A binder for this site on a STAS-like domain-containing protein from Clostridium faces a mixed chemical problem. Helices, a strand and a loop place oily leucines, isoleucines and phenylalanines beside charged and polar groups. Covering the oily parts is generally favorable, but burying a charge without a partner is costly.

Target sequence: MEIMISDILQSDSAVSVNQGDVVYKQLFSEINLIKSQNTKEDIIIHFDNITDLTTAFLNNSIAKLFLNFDQEYLLSHLKFQGFTNKTHINLLKLSLSNAIIFTQSKEVN

Starting nanobody (VHH): QVQLQESGGGLVQAGGSLRLSCAASGSLSSDYIAGWYRQAPGKQREFVAISIGGRTGYAGSVKGRFTISRDNAKNTVYLQMNSLEPEDTAVYYCNVFNDLGFYWGQGTQVTVSA

Predicted complex (target, then binder):
């Protein structure tokens, strides 16, 4: 299953919390559909045509998945393509690593 | 594509130490995310430790006892496990992110006897 961020947002900029929520809601719906069909399909997220990217967007879109889906599932099926900017890759890495650490701390209650 | 091979598992008595290694081959960026996870029989795979850009993070249950480190020249990630307890018994898995996706190793068994 493939998701094109620029198509979902109808924009080359992925910078706001609200844009993050739009992408998150679509990912949430698509992942639940995949799981209901009991398929082992990869989730390929395309950053093609994205010229502006922020952690505000990433935290509220992709990283938020770690609050609602099992970590082993996400680490087994999430894939990313279309980066043309090393800074954007570093932003994704920061967002993902923080999400992994944060969700583990939440479990300690 | 990235291939991972864990090693260094084995049988150890409670209070003992082990050092796990994860050798990565294939195309890796200079600043890949590396992590350790573990799975006990009948349980879900759980987070243990993560390393990115000189930063580290740990699960609460292992903080202070386990240390993740890396040797980027050898593309190798380590997990130093001290003060081992029977509850640490699990298969330990290495995971890395290489900008395109996450990759798992095959796992190495760690068994801690009382």
């Amino acid at each position: 299953m493939e998701i094109m961020i620029s198509d979902i947002l109808q924009s080359d900029s992925a910078v706001s919390v609200n844009q993050g929520d739009v992408v998150y809601k679509q990912l949430f719906s698509e992942i639940n559909l995949i799981k209901s069909q009991n398929t082992k399909e990869d989730i390929i997220i395309h950053f093609d045509n994205i010229t502006d990217l922020t952690t505000a967007f990433l935290n509220n879109s992709i990283a938020k998945l770690f609050l609602n889906f099992d970590q082993e599932y996400l680490l087994s099926h999430l894939k990313f393509q279309g980066f043309t900017n090393k800074t954007h890759i570093n932003l994704l890495k920061l967002s993902l690593s923080n999400a992994i650490i944060f969700t583990q701390s939440k479990e300690v209650n | 594509q990235v291939q991972l091979q864990e090693s260094g598992g084995g049988l150890v008595q409670a209070g003992g130490s082990l050092r796990l290694s994860c050798a990565a081959s294939g195309s890796l960026s200079s600043d890949y995310i590396a992590g350790w996870y573990r799975q006990a029989p009948g349980k879900q795979r759980e987070f243990v430790a993560i390393s990115i850009g000189g930063r580290t993070g740990y699960a609460g249950s292992v903080k202070g006892r386990f240390t993740i480190s890396r040797d980027n020249a050898k593309n190798t990630v380590y997990l130093q496990m001290n003060s081992l307890e029977p509850e640490d018994t699990a298969v330990y898995y290495c995971n890395v992110f290489n900008d395109l996706g996450f990759y798992w190793g095959q796992g190495t068994q760690v068994t801690v006897s009382a």

Residues are numbered sequentially along each chain, not by an antibody scheme. All structures and binding effects here come from computation, not measurement.

At the start, the binder's CDR1 meets target K93, CDR2 lies along the helix bearing target S97 and I101, and CDR3 reaches target L75, F80 and L96. Framework residues also touch target E72, L75 and I100. Every mutation is in the binder, and each trial is made on the running best and compared with it.

## Trial 1

Q: What does F97E, in CDR3, do?

A: Predicted affinity decreases sharply. Binder F97 rests against target F80, K93 and L96, whereas the glutamate variant has no reliable modelled placement. Although a lysine is nearby, a carboxylate is probably a poor substitute for a ring on this largely oily patch.

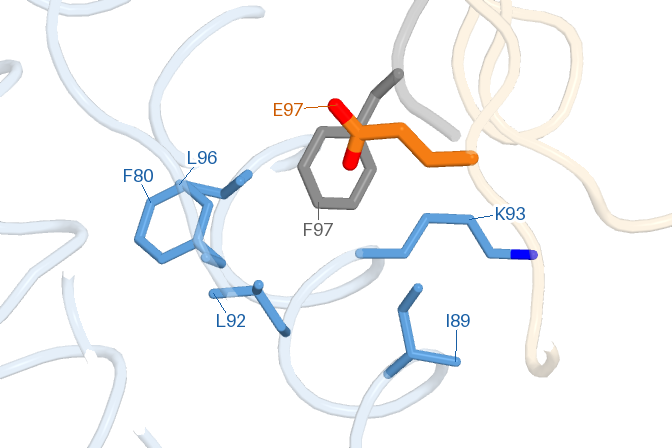
F97E near target F80, K93 and L96, with the old side chain gray, the new one orange and target residues blue. In every panel, a dashed line is a polar contact in that particular model; only those that persist from model to model count as bonds in the text.

## Trial 2

Q: How does F97H/D99E, both in CDR3, fare?

A: Again there is a large decrease in predicted affinity, and the binding geometry becomes uncertain. Histidine is smaller and more polar than phenylalanine, while glutamate lengthens the binder's D99, which touches target I89 and forms a salt bridge with K93. Either mutation could be responsible.

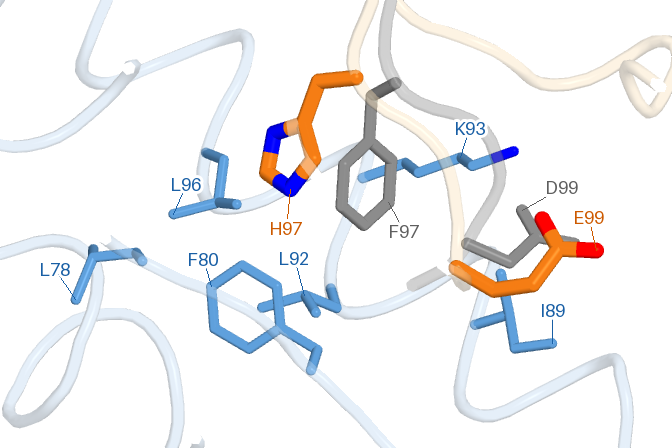
F97H/D99E with target F80, I89, K93 and L96.

## Trial 3

Q: What follows from I52Y in CDR2?

A: Predicted affinity increases. Tyrosine keeps the isoleucine's contacts with target K93 and S97 and adds L94, while binder W104 gains contact with target E72. The broad ring plausibly covers more of the helix, with a hydroxyl suited to its polar surroundings. I52Y joins the running best.

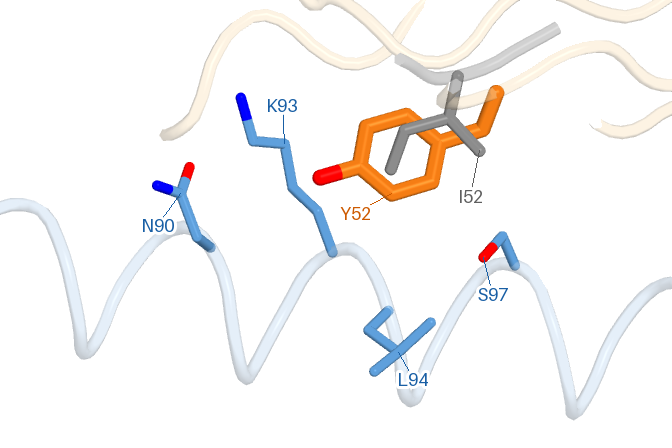
I52Y beside target N90, K93, L94 and S97.

## Trial 4

Q: What happens with Y52P/F102W, in CDR2 and CDR3?

A: The pair decreases predicted affinity. Proline retains target S97 but gives up K93 and L94, and binder W104 leaves target E72. Tryptophan keeps the phenylalanine's contacts with target L75 and L96 and adds F80. Lost helix coverage may outweigh that addition, but the effects cannot be separated.

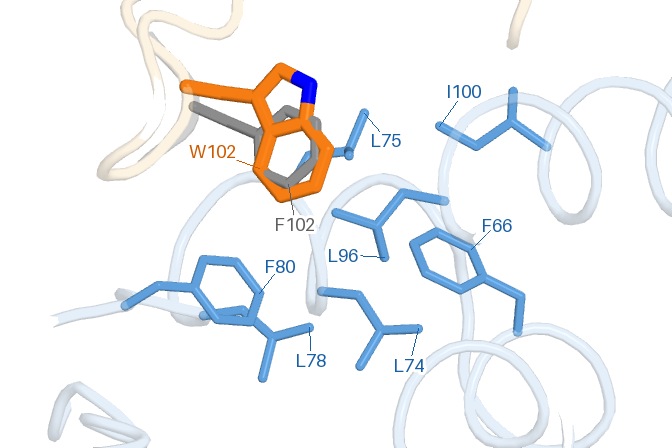
F102W among target L75, L78, F80 and L96.

## Trial 5

Q: How does Y58F/F102K, in CDR2 and CDR3, compare?

A: Predicted affinity decreases greatly, and no dependable complex emerges. Binder Y58 has no lasting target contact, whereas F102 lies against target L75 and L96. Putting a charge between those leucines is the likelier cause.

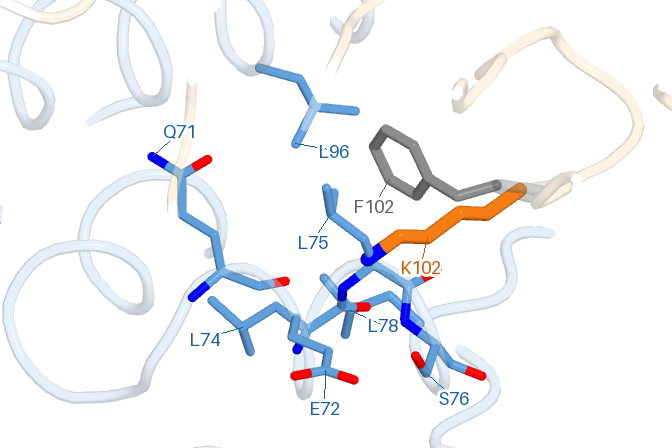
F102K laid onto the earlier design's pose, near target L75, L78 and L96.

## Trial 6

Q: What is the effect of I33R in CDR1?

A: A steep decrease in predicted affinity follows. Binder I33 leans on target K93, but the arginine variant cannot be placed with confidence. A long, positive side chain probably crowds the site and repels the lysine.

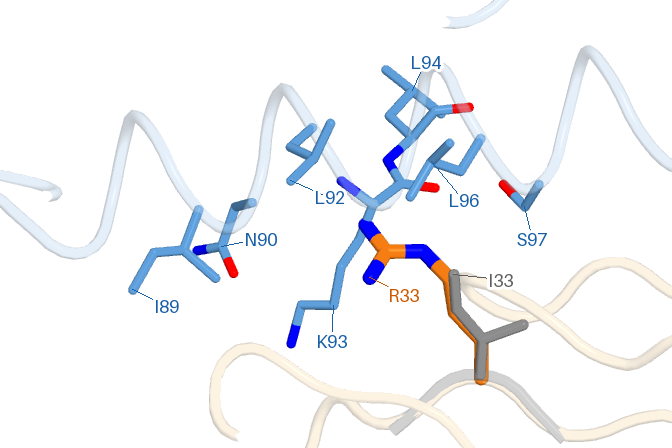
I33R laid onto the earlier design's pose, near target K93, L96 and S97.

## Trial 7

Q: What does N95Y, at the base of CDR3, change?

A: It decreases predicted affinity. The asparagine only grazes target L75, and the tyrosine only grazes target I100, while binder W104 loses contact with target E72. The extra bulk may disturb its neighbors without finding a useful partner.

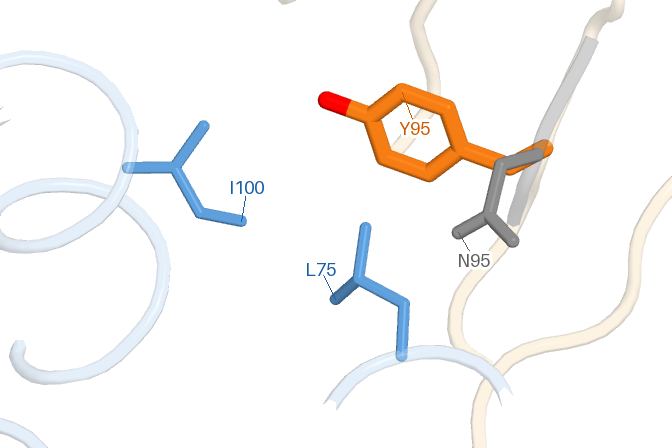
N95Y with target L75 and I100.

## Trial 8

Q: What comes of G57A/G101Q, in CDR2 and CDR3?

A: Predicted affinity increases. Both glycines only brush the target, but alanine settles against target I101 and glutamine against target K79. Binder L100 also gains contacts with target F80, F83 and I89. Meanwhile, binder Y52 loses target L94, and binder D99 loses target I89 and its salt bridge to K93.

Filling small gaps seems to outweigh these losses, though neither mutation can be credited alone. Both enter the running best.

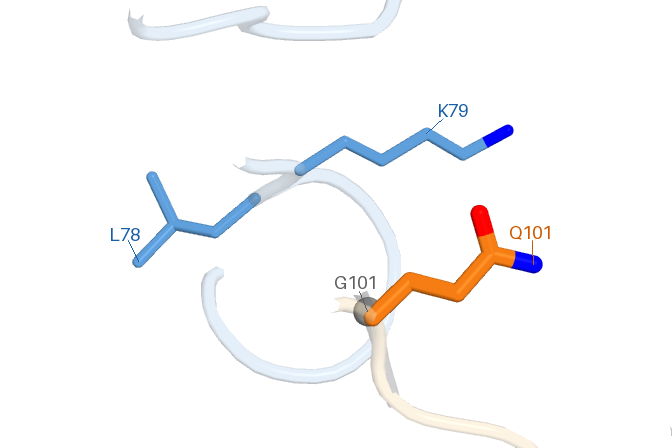
G101Q beside target L78 and K79.

## Trial 9

Q: Where does A59L/F97Y, in CDR2 and CDR3, lead?

A: Predicted affinity is essentially unchanged. Tyrosine preserves the ring's contacts with target F80, K93 and L96, and leucine reaches target E107 where alanine skimmed Q104. Binder D99 regains its salt bridge, but binder L100 loses side-chain contact with target F80 and F83. Position 97 appears to tolerate an added hydroxyl on its six-membered ring. The pair is not kept.

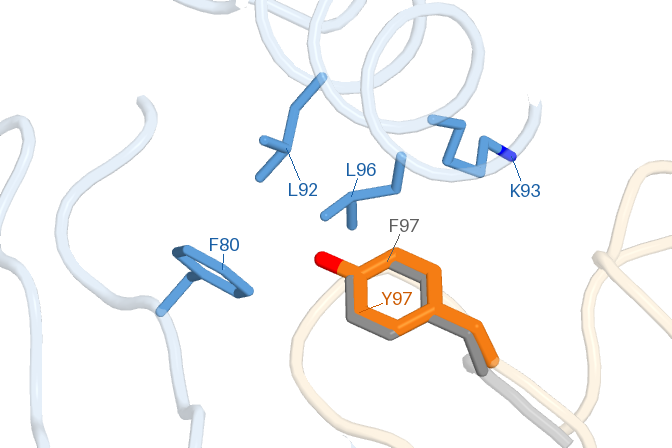
F97Y with target F80, L92, K93 and L96.

## Trial 10

Q: What does R55T do in CDR2?

A: It leaves predicted affinity about level and is not adopted. The arginine's hydrogen bond to target N98 disappears, and threonine makes only glancing contact with target I101. That bond seems to contribute little, perhaps because water can replace it.

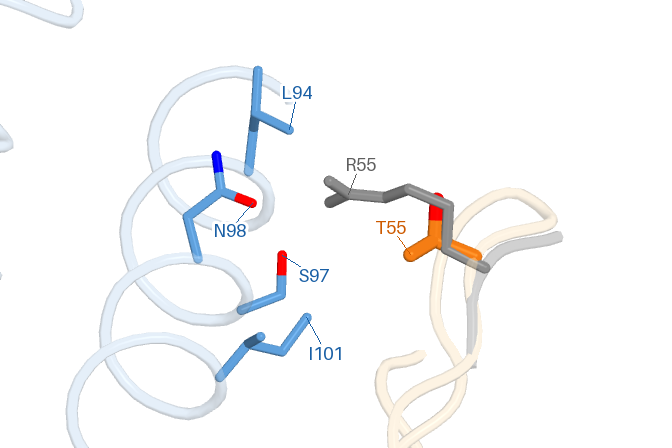
R55T near target S97, N98 and I101.

## Trial 11

Q: How does R55L/F102L, in CDR2 and CDR3, turn out?

A: Predicted affinity decreases markedly, with no trustworthy arrangement to inspect. Since binder R55 could give up its bond to target N98 in trial 10, suspicion falls on F102L. Leucine is hydrophobic but may not fill the ring's space against target L75 and L96.

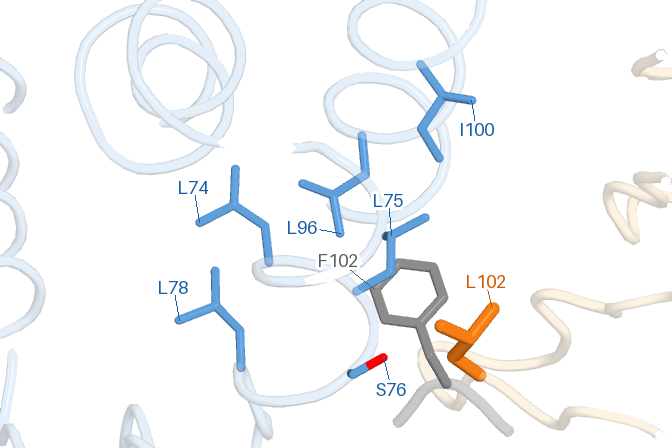
F102L among target L75, L78 and L96.

## Trial 12

Q: What results from I33L/L100E, in CDR1 and CDR3?

A: Predicted affinity holds roughly steady. Binder L33 keeps target S97 but loses K93. Binder E100 gives up the leucine's side-chain contacts with target F80, F83 and I89, yet retains the backbone hydrogen bond to F80. New contacts may compensate, including binder Y52 with target L94 and a salt bridge from binder D99 to target K86. The running best stands.

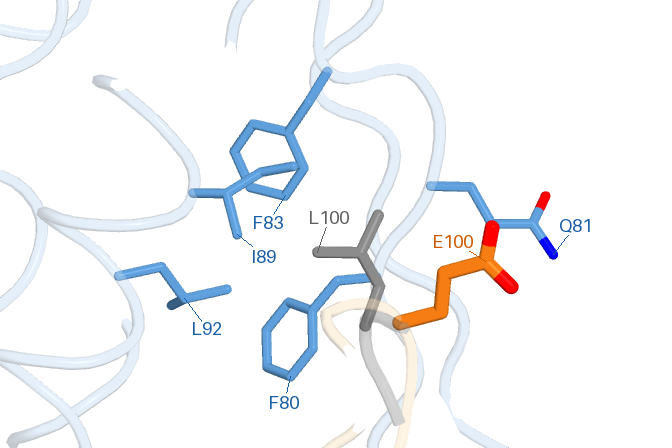
L100E near target F80, F83 and I89.

## Trial 13

Q: What about I33V/Y52W, in CDR1 and CDR2?

A: Here predicted affinity decreases. Valine keeps target K93 but loses S97. Tryptophan trades the tyrosine's firm contacts with target K93 and S97 for faint ones with L94 and S97, and binder Y37 loses its hydrogen bond to target Q71. The smaller and larger side chains may both fit the helix less well, but their shares are unknown.

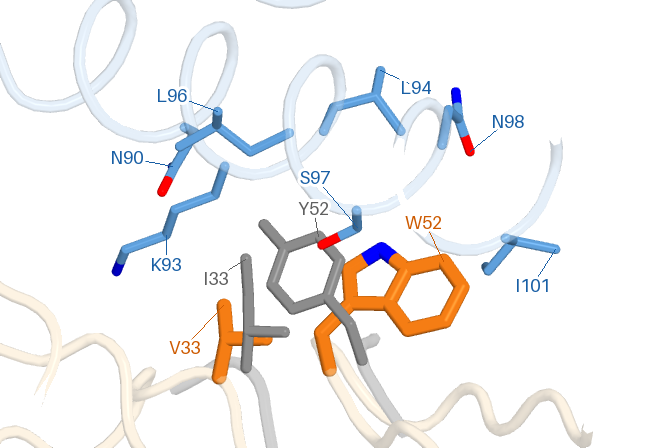
I33V/Y52W with target K93, L94 and S97.

## Trial 14

Q: What is the result of L100D in CDR3?

A: There is no appreciable change in predicted affinity, and it is not retained. Aspartate sheds the oily contacts with target F80, F83 and I89 but keeps the backbone bond to F80. Binder S29 and D99 both regain polar interactions with target K93. As with glutamate, this position seems to work mainly through its backbone.

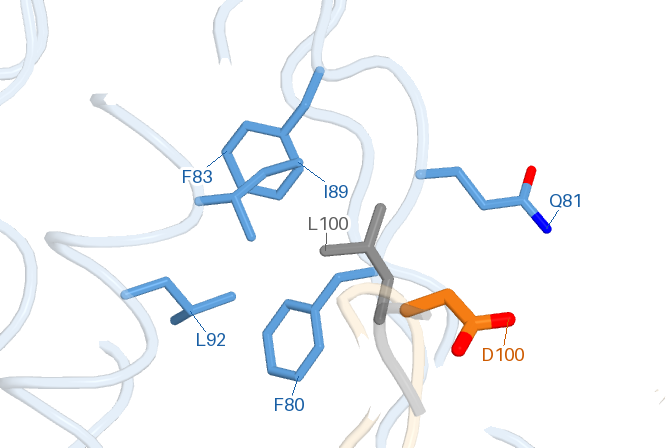
L100D near target F80, F83 and I89.

## Trial 15

Q: How does N95Y behave alongside I52Y/G57A/G101Q?

A: Predicted affinity decreases, as in trial 7. This time asparagine and tyrosine both sit against target L75, but binder W104 again parts from target E72. The repetition suggests that a bulky ring here unsettles the adjacent framework contact.

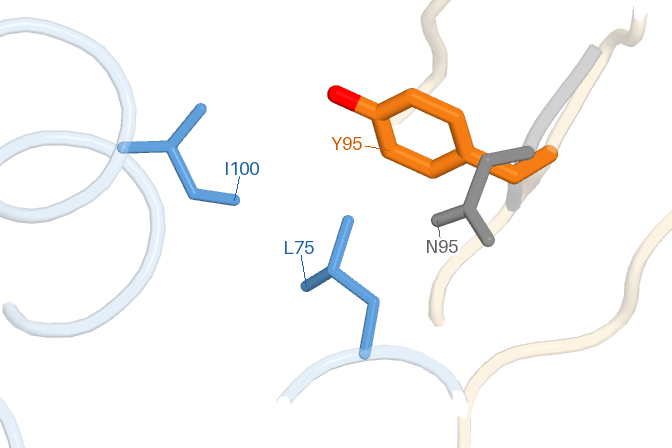
N95Y beside target L75 and I100.

## Trial 16

Q: What does Y52I/F102L, in CDR2 and CDR3, bring?

A: It brings a large decrease in predicted affinity, and the binder shifts on the target. Position 52 moves from target K93 and S97 to S97, I100 and I101, while position 102 exchanges target L96 for S76, keeping L75. Binder D31 and I33 both lose target K93. Isoleucine at 52 supported the starting pose, so F102L is the likelier source of the shift.

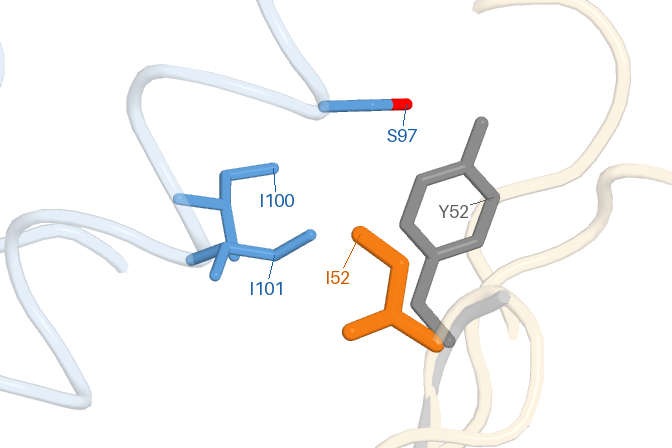
Y52I, with the old binder laid onto the new pose, near target S97, I100 and I101.

## Trial 17

Q: What happens with T56I in CDR2?

A: Predicted affinity stays about the same. Neither side chain makes a persistent target contact, so the added hydrophobic surface presumably has nothing to cover. Threonine remains.

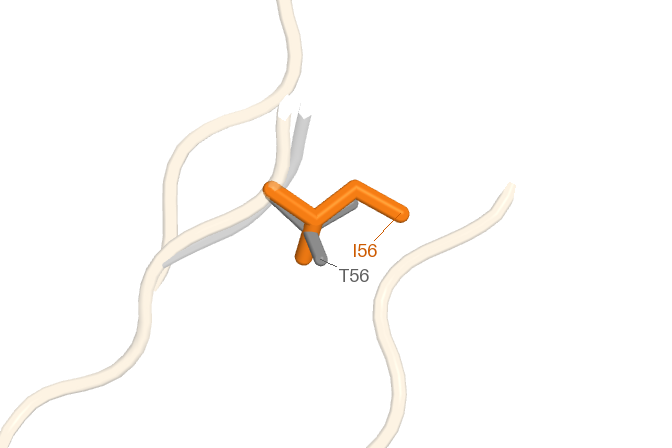
T56I, with no target residue close enough to be drawn.

## Trial 18

Q: How does L100N/F102L, both in CDR3, perform?

A: The decrease in predicted affinity is large. Binder N100 still hydrogen-bonds to the backbone of target F80 and touches F83, but loses I89. Binder L102 holds target L75 without reaching L96, and binder Q101 leaves target K79. Because position 100 accepted acidic residues, the missing ring at 102 is the more plausible cause.

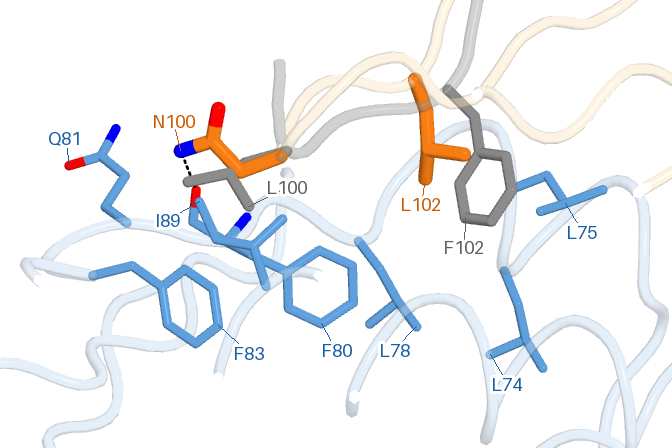
L100N/F102L with target L75, F80, F83 and I89.

## Trial 19

Q: What does F102V do in CDR3?

A: Predicted affinity decreases strongly. Valine touches target L75 but falls short of L96. The backbone bond between binder L100 and target F80 also goes, as does binder Y37's contact with target Q71, although binder D99 regains its salt bridge to target K93. This single mutation suggests that the ring both spans the leucines and positions CDR3.

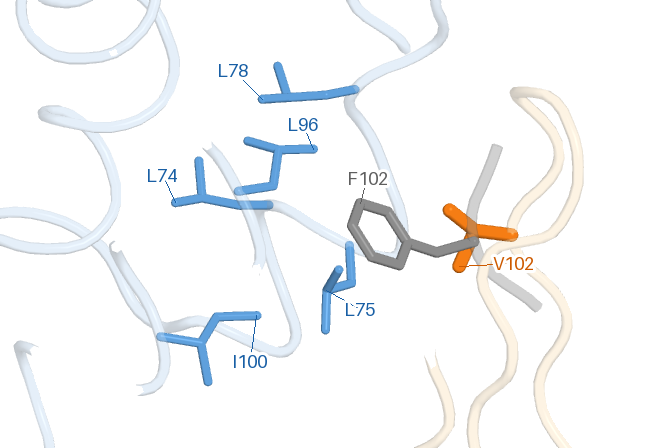
F102V among target L75, L78 and L96.

## What this target wants

The overall best design carries I52Y/G57A/G101Q. Its predicted affinity is far higher than the starting nanobody's, and its interface is modelled with confidence.

Final sequence: QVQLQESGGGLVQAGGSLRLSCAASGSLSSDYIAGWYRQAPGKQREFVAISYGGRTAYAGSVKGRFTISRDNAKNTVYLQMNSLEPEDTAVYYCNVFNDLQFYWGQGTQVTVSA

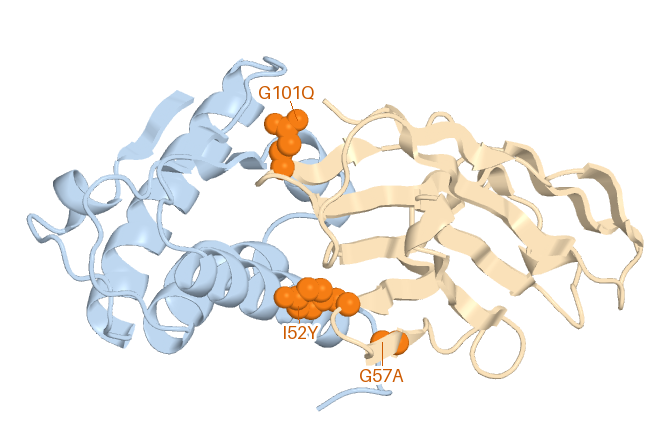
The whole final complex, with the target pale blue, the binder pale orange and side chains that differ from the start as orange spheres.

The predictions favor aromatic rings at binder positions 97 and 102, over target L75, F80 and L96. Phenylalanine suits both, and tyrosine appears acceptable at 97. Along the helix bearing target K93 and S97, they favor tyrosine at binder 52 and a medium-sized hydrophobic residue at 33. Alanine at 57 and glutamine at 101 are favored as a pair, meeting target I101 and K79.

The binder's framework residues Y37, R45, F47 and W104 also line the modelled interface, though none is tested by mutation. Binder positions 55, 56 and 100 allow some freedom, with the tolerated changes at 100 preserving its backbone bond to target F80.

The predictions argue against charged residues at binder 97 or 102, aliphatic replacements at 102, arginine at 33 and tyrosine at 95. They also give little reason to sacrifice a well-fitted ring for the salt bridge to target K93, which the best design does without.